# Fitting an antibody Fv to the strand surface of PCu(A)C

This antibody Fv covers a patch of β-strands and adjoining loops on the bacterial copper chaperone PCu(A)C. The surface mixes charged side chains with nonpolar spots and backbone groups available for hydrogen bonding.

Target sequence: MKTSVVLLFTILLFSGCGDEPKKNPPQKSESDKIKNWARPGVQGQMSGAYFVYKNPLSSADTLISVYSPQAMMTQIHESYTTEDGLAGMREKKEIVVHSDETLVLKQGGLHVMLMNLKKDLSENDSVEVALEFTKAGTVKLKLPVKNNK

Starting Fv: VH: EVQLVQSGAEVKKPGASVKVSCKASGYTDTFLYVHWVRQAPGQGLEWIGGIRPSSGRAKYRQKFQGRVTMTADTSTSTVYMELSSLRSEDTAVYYCAREVYPDPDGNSLWEITVWGQGTLVTVSS VL: DVQVTQSPSSLSASVGDRVTITCRSSQSLSIINIIPEFSWYLHKPGKAPQLLIYEVSKRASGVPDRFSGSGSGTDFTLTISSLQPEDFATYYCMQKYGSTITFGQGTKVEIK

Here is the predicted structure of the unmutated complex.
């Protein structure tokens, strides 16, 4: 059974921001909270994928495209909330990641949108994502399909 | 099934340039990189660089930066590598190699799988 | 620059022998959720290189079961469990890290 969007927002709000001076840094890879995952989904529909990625370079890099063989089309989207409390999404065509910065894709923020899934995605599946950076080149990720926590 | 056919052997003098072509027959995904790799006599394989045909973006090994240019013509399914300021140590067989999806042991991302036949470039005075 | 050291540089073996070839990388590939891009190729003179193993341990299509790959971090191994006449060739490991691809220097497998 799919979890509600409300539960997903609640999980994000409990990230322990008072104890950490910064956003979820990659050095806590064994956190109680899974950061690298993809949603289940039905063939022909959409799903989302999330991850953290630290720029390993001593200079800024730019994420310029994403690709997944599990979807007909992939884009980076940004979720946002208006001052009136209305939810929306916009495509991000490029994302700059500065030296020592961690790119964070999470519910309620940036995410990979997997459009027109080629097959169903279930909990025992994985989603593969290729990230294209201007300097690092292609970085390939394997993201477990998980129900929302 | 993709096959890669390269242009014929070249003999060049030091200081000249050479441009090697690599034409794909069959389906190719222009998002996937085409790489150039060379083998000098008695030496191993050496990566030169790669190009994403859909965008025309290329990346080169630092050693070749400034002397190599890679271009793509997606309308003819052809990629080119031009190496300038040739030296005798540039004598080698030059291969193009294309990323394709490796067969179905359950992995759906691409690898460098298909190679051209090689182009011998001889640089001699 | 990533460096990859392959050993041995050559070996002599008989048909039926078990052959082991190793590569050591100057950069670790053990990064959570990043697919390790480490491969093995076979190369015979006058022929194009042939992919044998990708992602450390996955056999490419049409590659016989006698070829296997293993490893993690910086250390990687190609094993041929029972050498066949067609396996006498030069073998290369290949690592992709960041924007660069690096080959090992090769291992020539010769008939004893």
């Amino acid at each position: 059974m799919k979890t509600s969007v409300v539960l997903l927002f609640t999980i994000l709000l409990f990230s322990g921001c008072g104890d950490e001076p910064k956003k979820n840094p990659p050095q806590k890879s064994e956190s109680d909270k899974i950061k690298n995952w993809a949603r289940p989904g039905v063939q022909g529909q959409m799903s989302g994928a999330y991850f953290v990625y630290k720029n390993p370079l001593s200079s800024a890099d730019t994420l310029i495209s994403v690709y997944s063989p599990q979807a007909m089309m992939t884009q980076i989207h940004e979720s946002y909330t208006t001052e009136d409390g209305l939810a929306g999404m916009r495509e991000k065509k490029e994302i700059v990641v500065h030296s020592d910065e961690t790119l964070v894709l999470k519910q309620g923020g940036l995410h990979v949108m997997l459009m027109n899934l080629k097959k169903d995605l279930s909990e025992n599946d994985s989603v593969e994502v290729a990230l294209e950076f201007t300097k690092a080149g292609t970085v390939k990720l394997k993201l477990p399909v998980k129900n929302n926590k | 099934e993709v096959q890669l056919v390269q242009s014929g052997a070249e003999v060049k003098k030091p200081g000249a340039s050479v441009k090697v072509s690599c034409k794909a027959s069959g389906y190719t995904d222009t998002f996937l990189y085409v790489h150039w790799v060379r083998q000098a006599p008695g030496q191993g394989l050496e990566w030169i660089g790669g190009i994403r045909p859909s965008s025309g973006r290329a990346k080169y090994r630092q050693k070749f930066q400034g002397r190599v240019t890679m271009t793509a013509d997606t309308s003819t399914s052809t990629v080119y590598m031009e190496l300038s300021s040739l030296r005798s140590e540039d004598t080698a067989v030059y291969y193009c190699a294309r990323e394709v999806y490796p067969d179905p042991d359950g992995n759906s991302l691409w690898e460098i799988t298909v190679w051209g036949q090689g182009t011998l470039v001889t640089v001699s005075s | 620059d990533v460096q990859v050291t392959q050993s041995p540089s050559s070996l002599s073996a008989s048909v039926g022998d078990r052959v082991t070839i190793t590569c050591r990388s100057s950069q670790s590939l053990s990064i959570i959720n990043i697919i390790p891009e480490f491969s093995w190729y076979l190369h015979k003179p006058g022929k194009a290189p042939q992919l044998l193993i990708y992602e450390v341990s996955k056999r490419a299509s049409g590659v016989p079961d006698r070829f296997s790959g293993s490893g993690s971090g910086t250390d990687f191994t190609l094993t041929i469990s029972s050498l066949q006449p067609e396996d006498f060739a030069t073998y290369y490991c290949m690592q992709k890290y960041g924007s660069t691809i690096t080959f090992g220097q090769g291992t020539k497998v010769e008939i004893k």

Numbering runs sequentially along each chain, without an antibody numbering scheme. All structures and outcomes here are computed, and none has been checked by experiment.

At the start, heavy-chain Leu109 and Trp110 in CDR-H3 together cover target Tyr67, Pro69, Glu128, Ala130 and Lys140. In CDR-L1, light-chain Asn33 and Ile35 pair with the backbone of target Lys142 and Lys140. Target Lys140 also forms salt bridges with heavy-chain Glu111 and light-chain Glu37, while target Glu132 engages heavy-chain Tyr33 and Arg52.

Each variant is built from and compared with the reference, meaning the best design so far.

## CDR-L3 and the contacts around target Lys140

The first variant combines heavy-chain S108N with light-chain K96L and S99F, and it underperforms badly in silico. Heavy-chain Ser108 and light-chain Lys96 only graze the target in the reference, whereas light-chain Ser99 makes a backbone hydrogen bond to target Ala136. A phenyl ring might crowd that close approach, but the variant has no reliable docking geometry in which to check this.

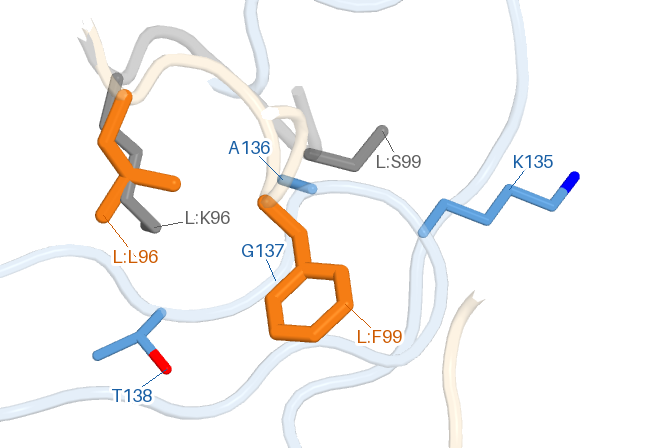
Light-chain S99F and K96L near target Lys135, Ala136, Gly137 and Thr138, with old side chains gray, new ones orange and target residues blue. These views use one predicted model apiece and draw its polar contacts as dashes; the discussion ignores those that don't recur across predictions.

Heavy-chain Y33W, R52Y and L109I leave predicted binding about level, so the reference stays. The new tryptophan hydrogen-bonds to target Glu132 and Thr138, the tyrosine lies against Glu132 without arginine's salt bridge, and the isoleucine makes no lasting contact. The Fv shifts, and heavy-chain Arg57 now pairs with target Glu132. Such gains may offset the loss of the leucine's packing and the heavy-chain Glu111 salt bridge.

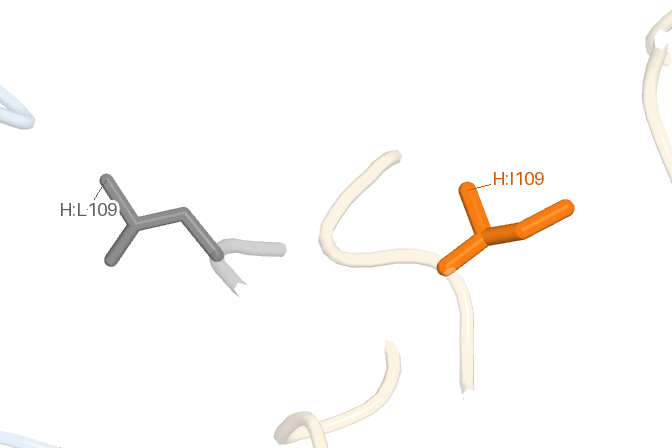
Heavy-chain L109I, with the old binder laid onto the new pose and no target residue near enough to draw.

For heavy-chain L109W with light-chain E37D and K96T, the predicted effect is strongly negative. No dependable complex emerges. The original leucine and glutamate both touch target Lys140, so a bulkier ring and a shorter acid could each disturb that site, although the three mutations cannot be separated.

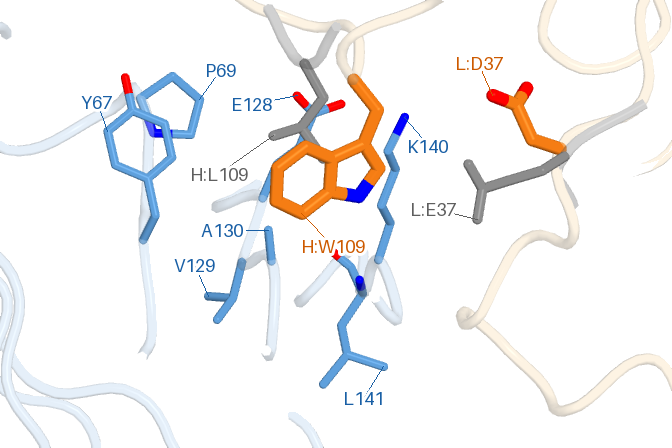
Heavy-chain L109W and light-chain E37D laid onto the reference pose, near target Tyr67, Pro69, Glu128, Ala130 and Lys140.

Combining heavy-chain R52K with light-chain I35R and E37T is expected to reduce affinity sharply. The variant cannot be placed with confidence. Lysine keeps the charge that faced target Glu132, but the light-chain mutations remove an acidic partner of target Lys140 and put a positive charge beside it, plausibly a poor electrostatic match.

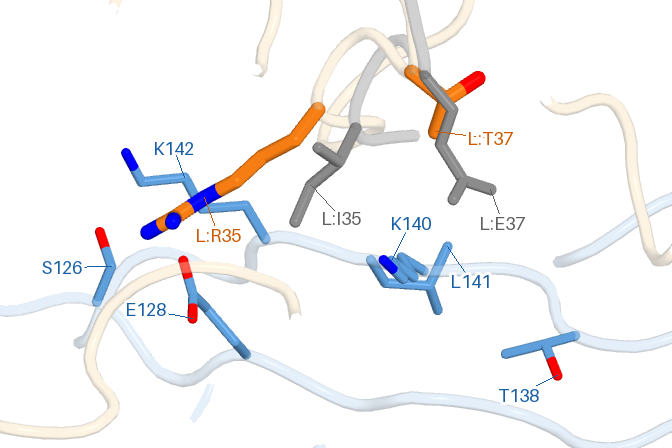
Light-chain I35R and E37T laid onto the reference pose, near target Glu128, Lys140, Leu141 and Lys142.

## CDR-H3 and the CDR-L1 strand pairing

With heavy-chain Y33L, S108G and L109P, computed performance is essentially unchanged, and the reference is retained. The tyrosine's hydrogen bond to target Glu132 disappears, and neither glycine nor proline stays in contact. The Fv repositions, forming salt bridges from heavy-chain Glu99 and Asp105 to target Lys140 and Lys119, respectively. The tie probably reflects a different arrangement, since proline does none of leucine's packing.

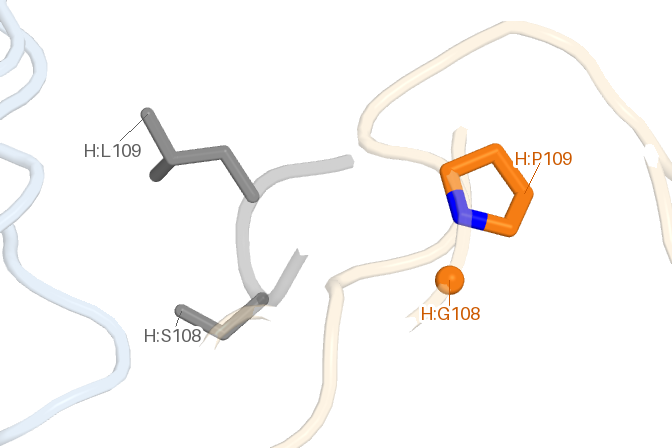
Heavy-chain L109P and S108G, with the old binder laid onto the new pose and no target residue within drawing range.

Heavy-chain N107Y and S108N plus light-chain I35H are predicted to diminish binding. The tyrosine gains contacts with target Gln70 and Lys119, while the new asparagine remains peripheral. Histidine preserves isoleucine's backbone pairing but loses its packing against target Glu128, and heavy-chain Glu111 loses its salt bridge to target Lys140. Gains at the rim apparently fail to cover losses at the center.

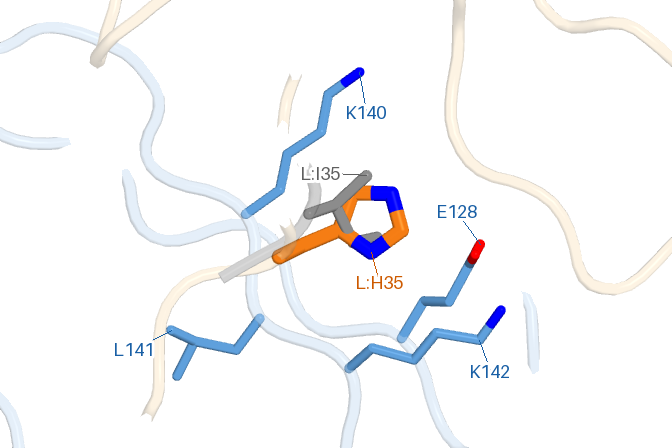
Light-chain I35H beside target Glu128, Lys140, Leu141 and Lys142.

The variant carrying light-chain I32E, N33G and I101A outperforms the reference in silico and replaces it. Glycine gives up asparagine's contacts with target Asn36 but keeps the backbone pairing with target Lys142. The glutamate only brushes Asn36, as isoleucine did, and the alanine stays off the target. Elsewhere, light-chain Tyr97 gains packing against target Pro56. Glycine may let the loop settle more comfortably, but the contacts do not clearly explain the gain.

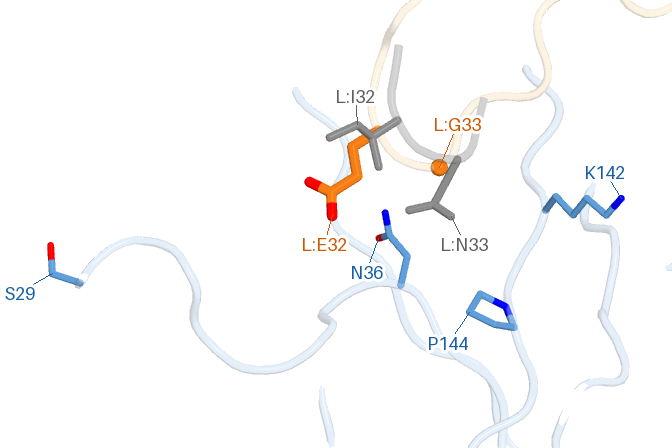
Light-chain N33G and I32E with target Ser29, Asn36, Lys142 and Pro144.

## The heavy-chain rim and the central packing

On this new reference, heavy-chain Y33K, N107G and S108G have a large negative predicted effect. The tyrosine's hydrogen bond to target Glu132 is lost, and lysine finds no stable partner despite its complementary charge. The backbone hydrogen bond that heavy-chain Asn107 makes to target Gln70 in the reference also goes. Adjacent glycines may additionally make CDR-H3 too flexible.

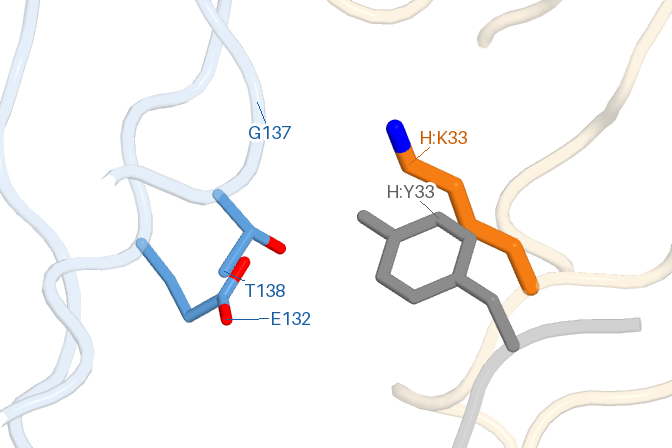
Heavy-chain Y33K near target Glu132, Gly137 and Thr138.

Heavy-chain L109E and W110M with light-chain I35D are predicted to diminish binding severely. All three original residues pack around target Lys140, and without them no convincing bound structure is found. Acids might look attractive beside a lysine, but these replace nonpolar side chains that also touch target Glu128. Lost packing and charge repulsion are both likely costs.

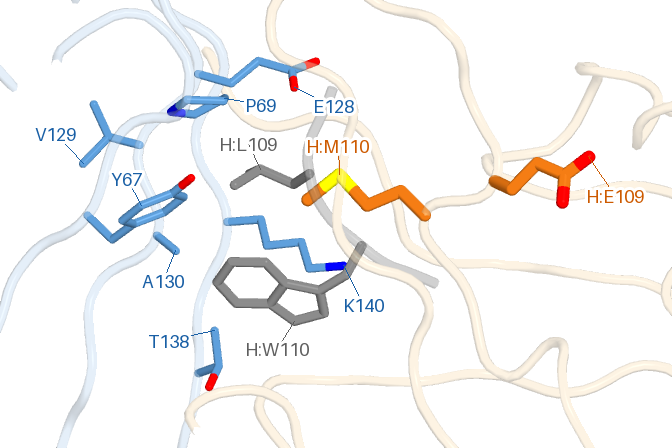
Heavy-chain L109E and W110M laid onto the reference pose, near target Tyr67, Pro69, Glu128, Ala130 and Lys140.

A variant with heavy-chain R57Y and S108T and light-chain Y97M underperforms in silico. The new tyrosine keeps arginine's contact with target Thr134 and adds a hydrogen bond to the backbone of target Lys135, while the threonine remains marginal. However, methionine loses the packing against target Pro56, and heavy-chain Tyr33 and Lys59 lose hydrogen bonds. These losses may outweigh the local gain.

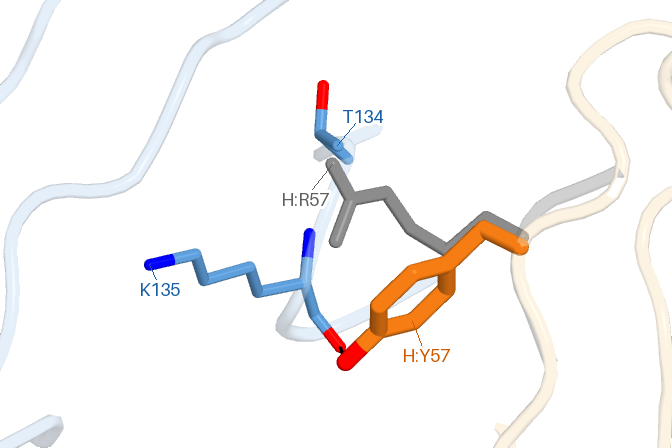
Heavy-chain R57Y beside target Thr134 and Lys135, with the old binder laid onto the new pose.

Heavy-chain Y33L and N107G, together with the light-chain reversion E32I, are expected to reduce affinity. Leucine cannot supply tyrosine's hydrogen bond to target Glu132, and the backbone bond to target Gln70 disappears again. The restored isoleucine hardly reaches target Asn36, so the heavy-chain losses are the more visible explanation, though neither is tested alone.

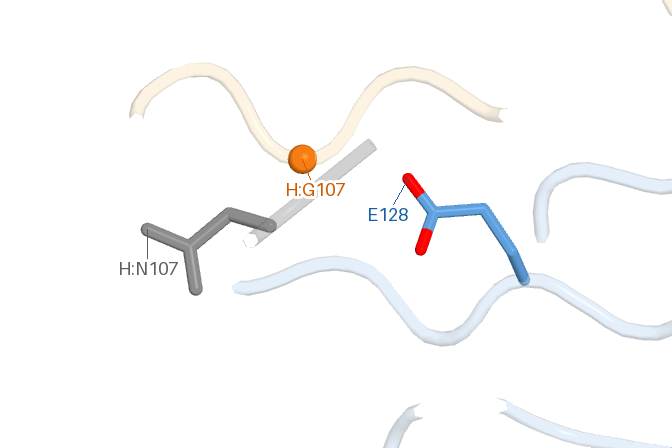
Heavy-chain N107G near target Glu128, with the old binder laid onto the new pose.

## Around target Glu128

Light-chain I35E, on its own, has a negative predicted effect. Isoleucine lies across target Glu128, Lys140, Leu141 and Lys142, whereas glutamate merely skims Lys140. Backbone pairing is lost both here and at light-chain Gly33, suggesting that nonpolar packing holds CDR-L1 against the target strand.

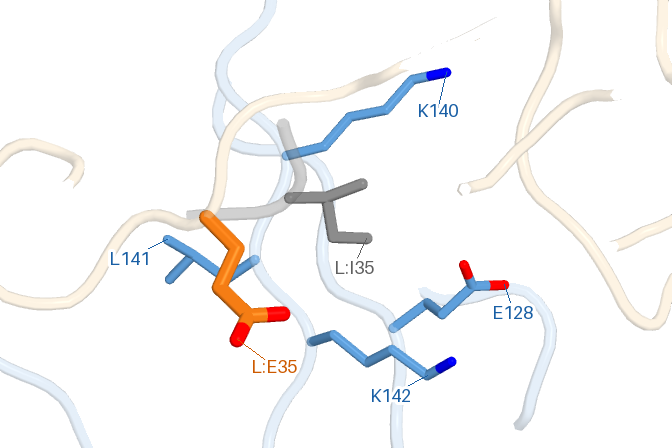
Light-chain I35E with target Glu128, Lys140, Leu141 and Lys142.

Heavy-chain R52K, N107D and S108T are predicted to boost binding, and all three enter the reference. Lysine retains the salt bridge to target Glu132, though not arginine's hydrogen bond to target Thr138. Aspartate keeps the backbone bond to target Gln70, and threonine still only grazes target Pro69 and Glu128. The acid might suit nearby target Lys119, but no new contact accounts for the improvement. The presence of R52K here also suggests that light-chain I35R and E37T were the likelier problem in its earlier combination.

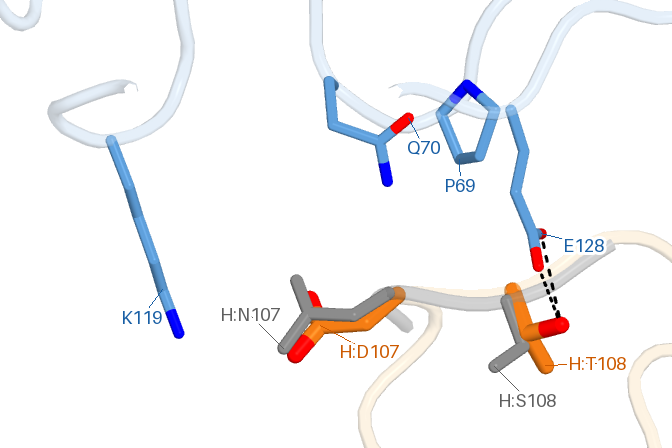
Heavy-chain N107D and S108T near target Pro69, Gln70, Lys119 and Glu128.

The single mutation heavy-chain L109R underperforms by a wide margin in silico. Arginine gains a salt bridge to target Glu128 but sits near the like-charged target Lys142, and it gives up leucine's broad packing and backbone hydrogen bond. Heavy-chain Asp107 and Glu111 also lose their bonds to target Gln70 and Lys140. One exposed charge pair seems a poor exchange for a well-seated nonpolar side chain.

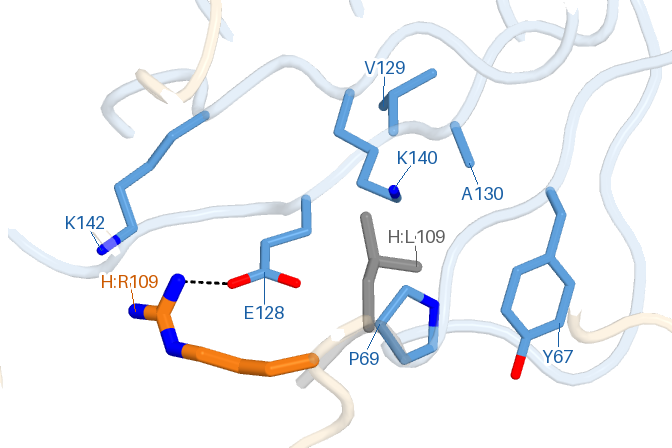
Heavy-chain L109R among target Tyr67, Pro69, Glu128, Ala130, Lys140 and Lys142.

## CDR-L3 and the neighboring target loops

Light-chain G98L is expected to enhance affinity and is carried forward. Glycine only brushes the target stretch from Ala136 to Val139, while leucine reaches target Pro56. Light-chain Tyr97 gives up its contacts with target Pro56 and Tyr53, and heavy-chain Trp110 loses its packing against target Thr138. The gain belongs to this one mutation, perhaps because leucine fits the proline ring better than the neighboring tyrosine did.

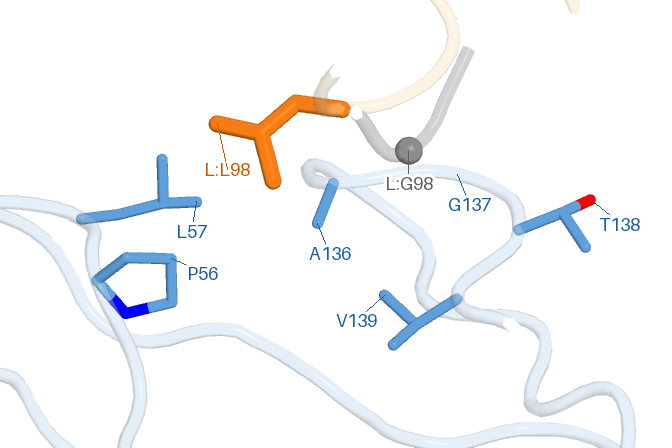
Light-chain G98L near target Pro56, Leu57 and Ala136 through Val139.

## The whole interface

The best design carries heavy-chain R52K, N107D and S108T with light-chain I32E, N33G, G98L and I101A. It far outperforms the starting Fv in silico, and its interface is predicted with confidence.

Final Fv: VH: EVQLVQSGAEVKKPGASVKVSCKASGYTDTFLYVHWVRQAPGQGLEWIGGIKPSSGRAKYRQKFQGRVTMTADTSTSTVYMELSSLRSEDTAVYYCAREVYPDPDGDTLWEITVWGQGTLVTVSS VL: DVQVTQSPSSLSASVGDRVTITCRSSQSLSIEGIIPEFSWYLHKPGKAPQLLIYEVSKRASGVPDRFSGSGSGTDFTLTISSLQPEDFATYYCMQKYLSTATFGQGTKVEIK

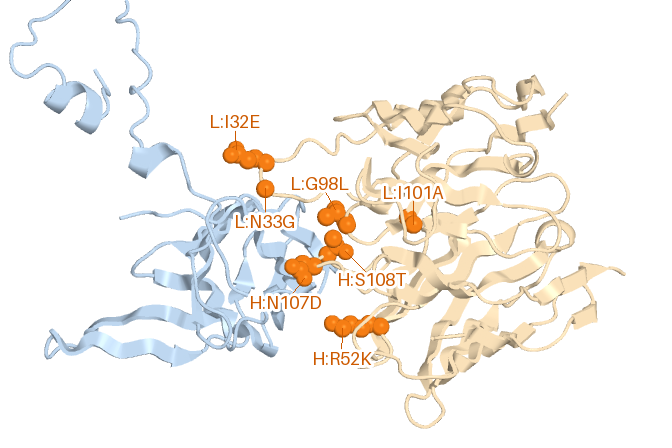
The final complex, with the target pale blue, the binder pale orange and side chains that differ from the start as orange spheres.

The predictions favor a nonpolar center formed by heavy-chain Leu109 and Trp110 and light-chain Ile35. These residues pack around target Lys140 while their backbones hydrogen-bond to the target, and heavy-chain Glu111 and light-chain Glu37 meet the lysine's charge. Glycine is enough at light-chain position 33 to continue the backbone pairing.

Around that center, the favored design offers target Glu132 an aromatic hydrogen-bond donor at heavy-chain position 33 and a positive charge at position 52. It also keeps the backbone bond from heavy-chain Asp107 to target Gln70 and places nonpolar light-chain Leu98 against target Pro56.

The clearest thing to avoid is charge at heavy-chain position 109 or light-chain position 35, even with an opposite charge nearby. Variants that alter light-chain Glu37 or put glycine at heavy-chain position 107 also fare poorly, although that evidence comes only from combinations. Added contacts at the rim appear to help predicted binding only when the central packing and the salt bridges to target Lys140 survive.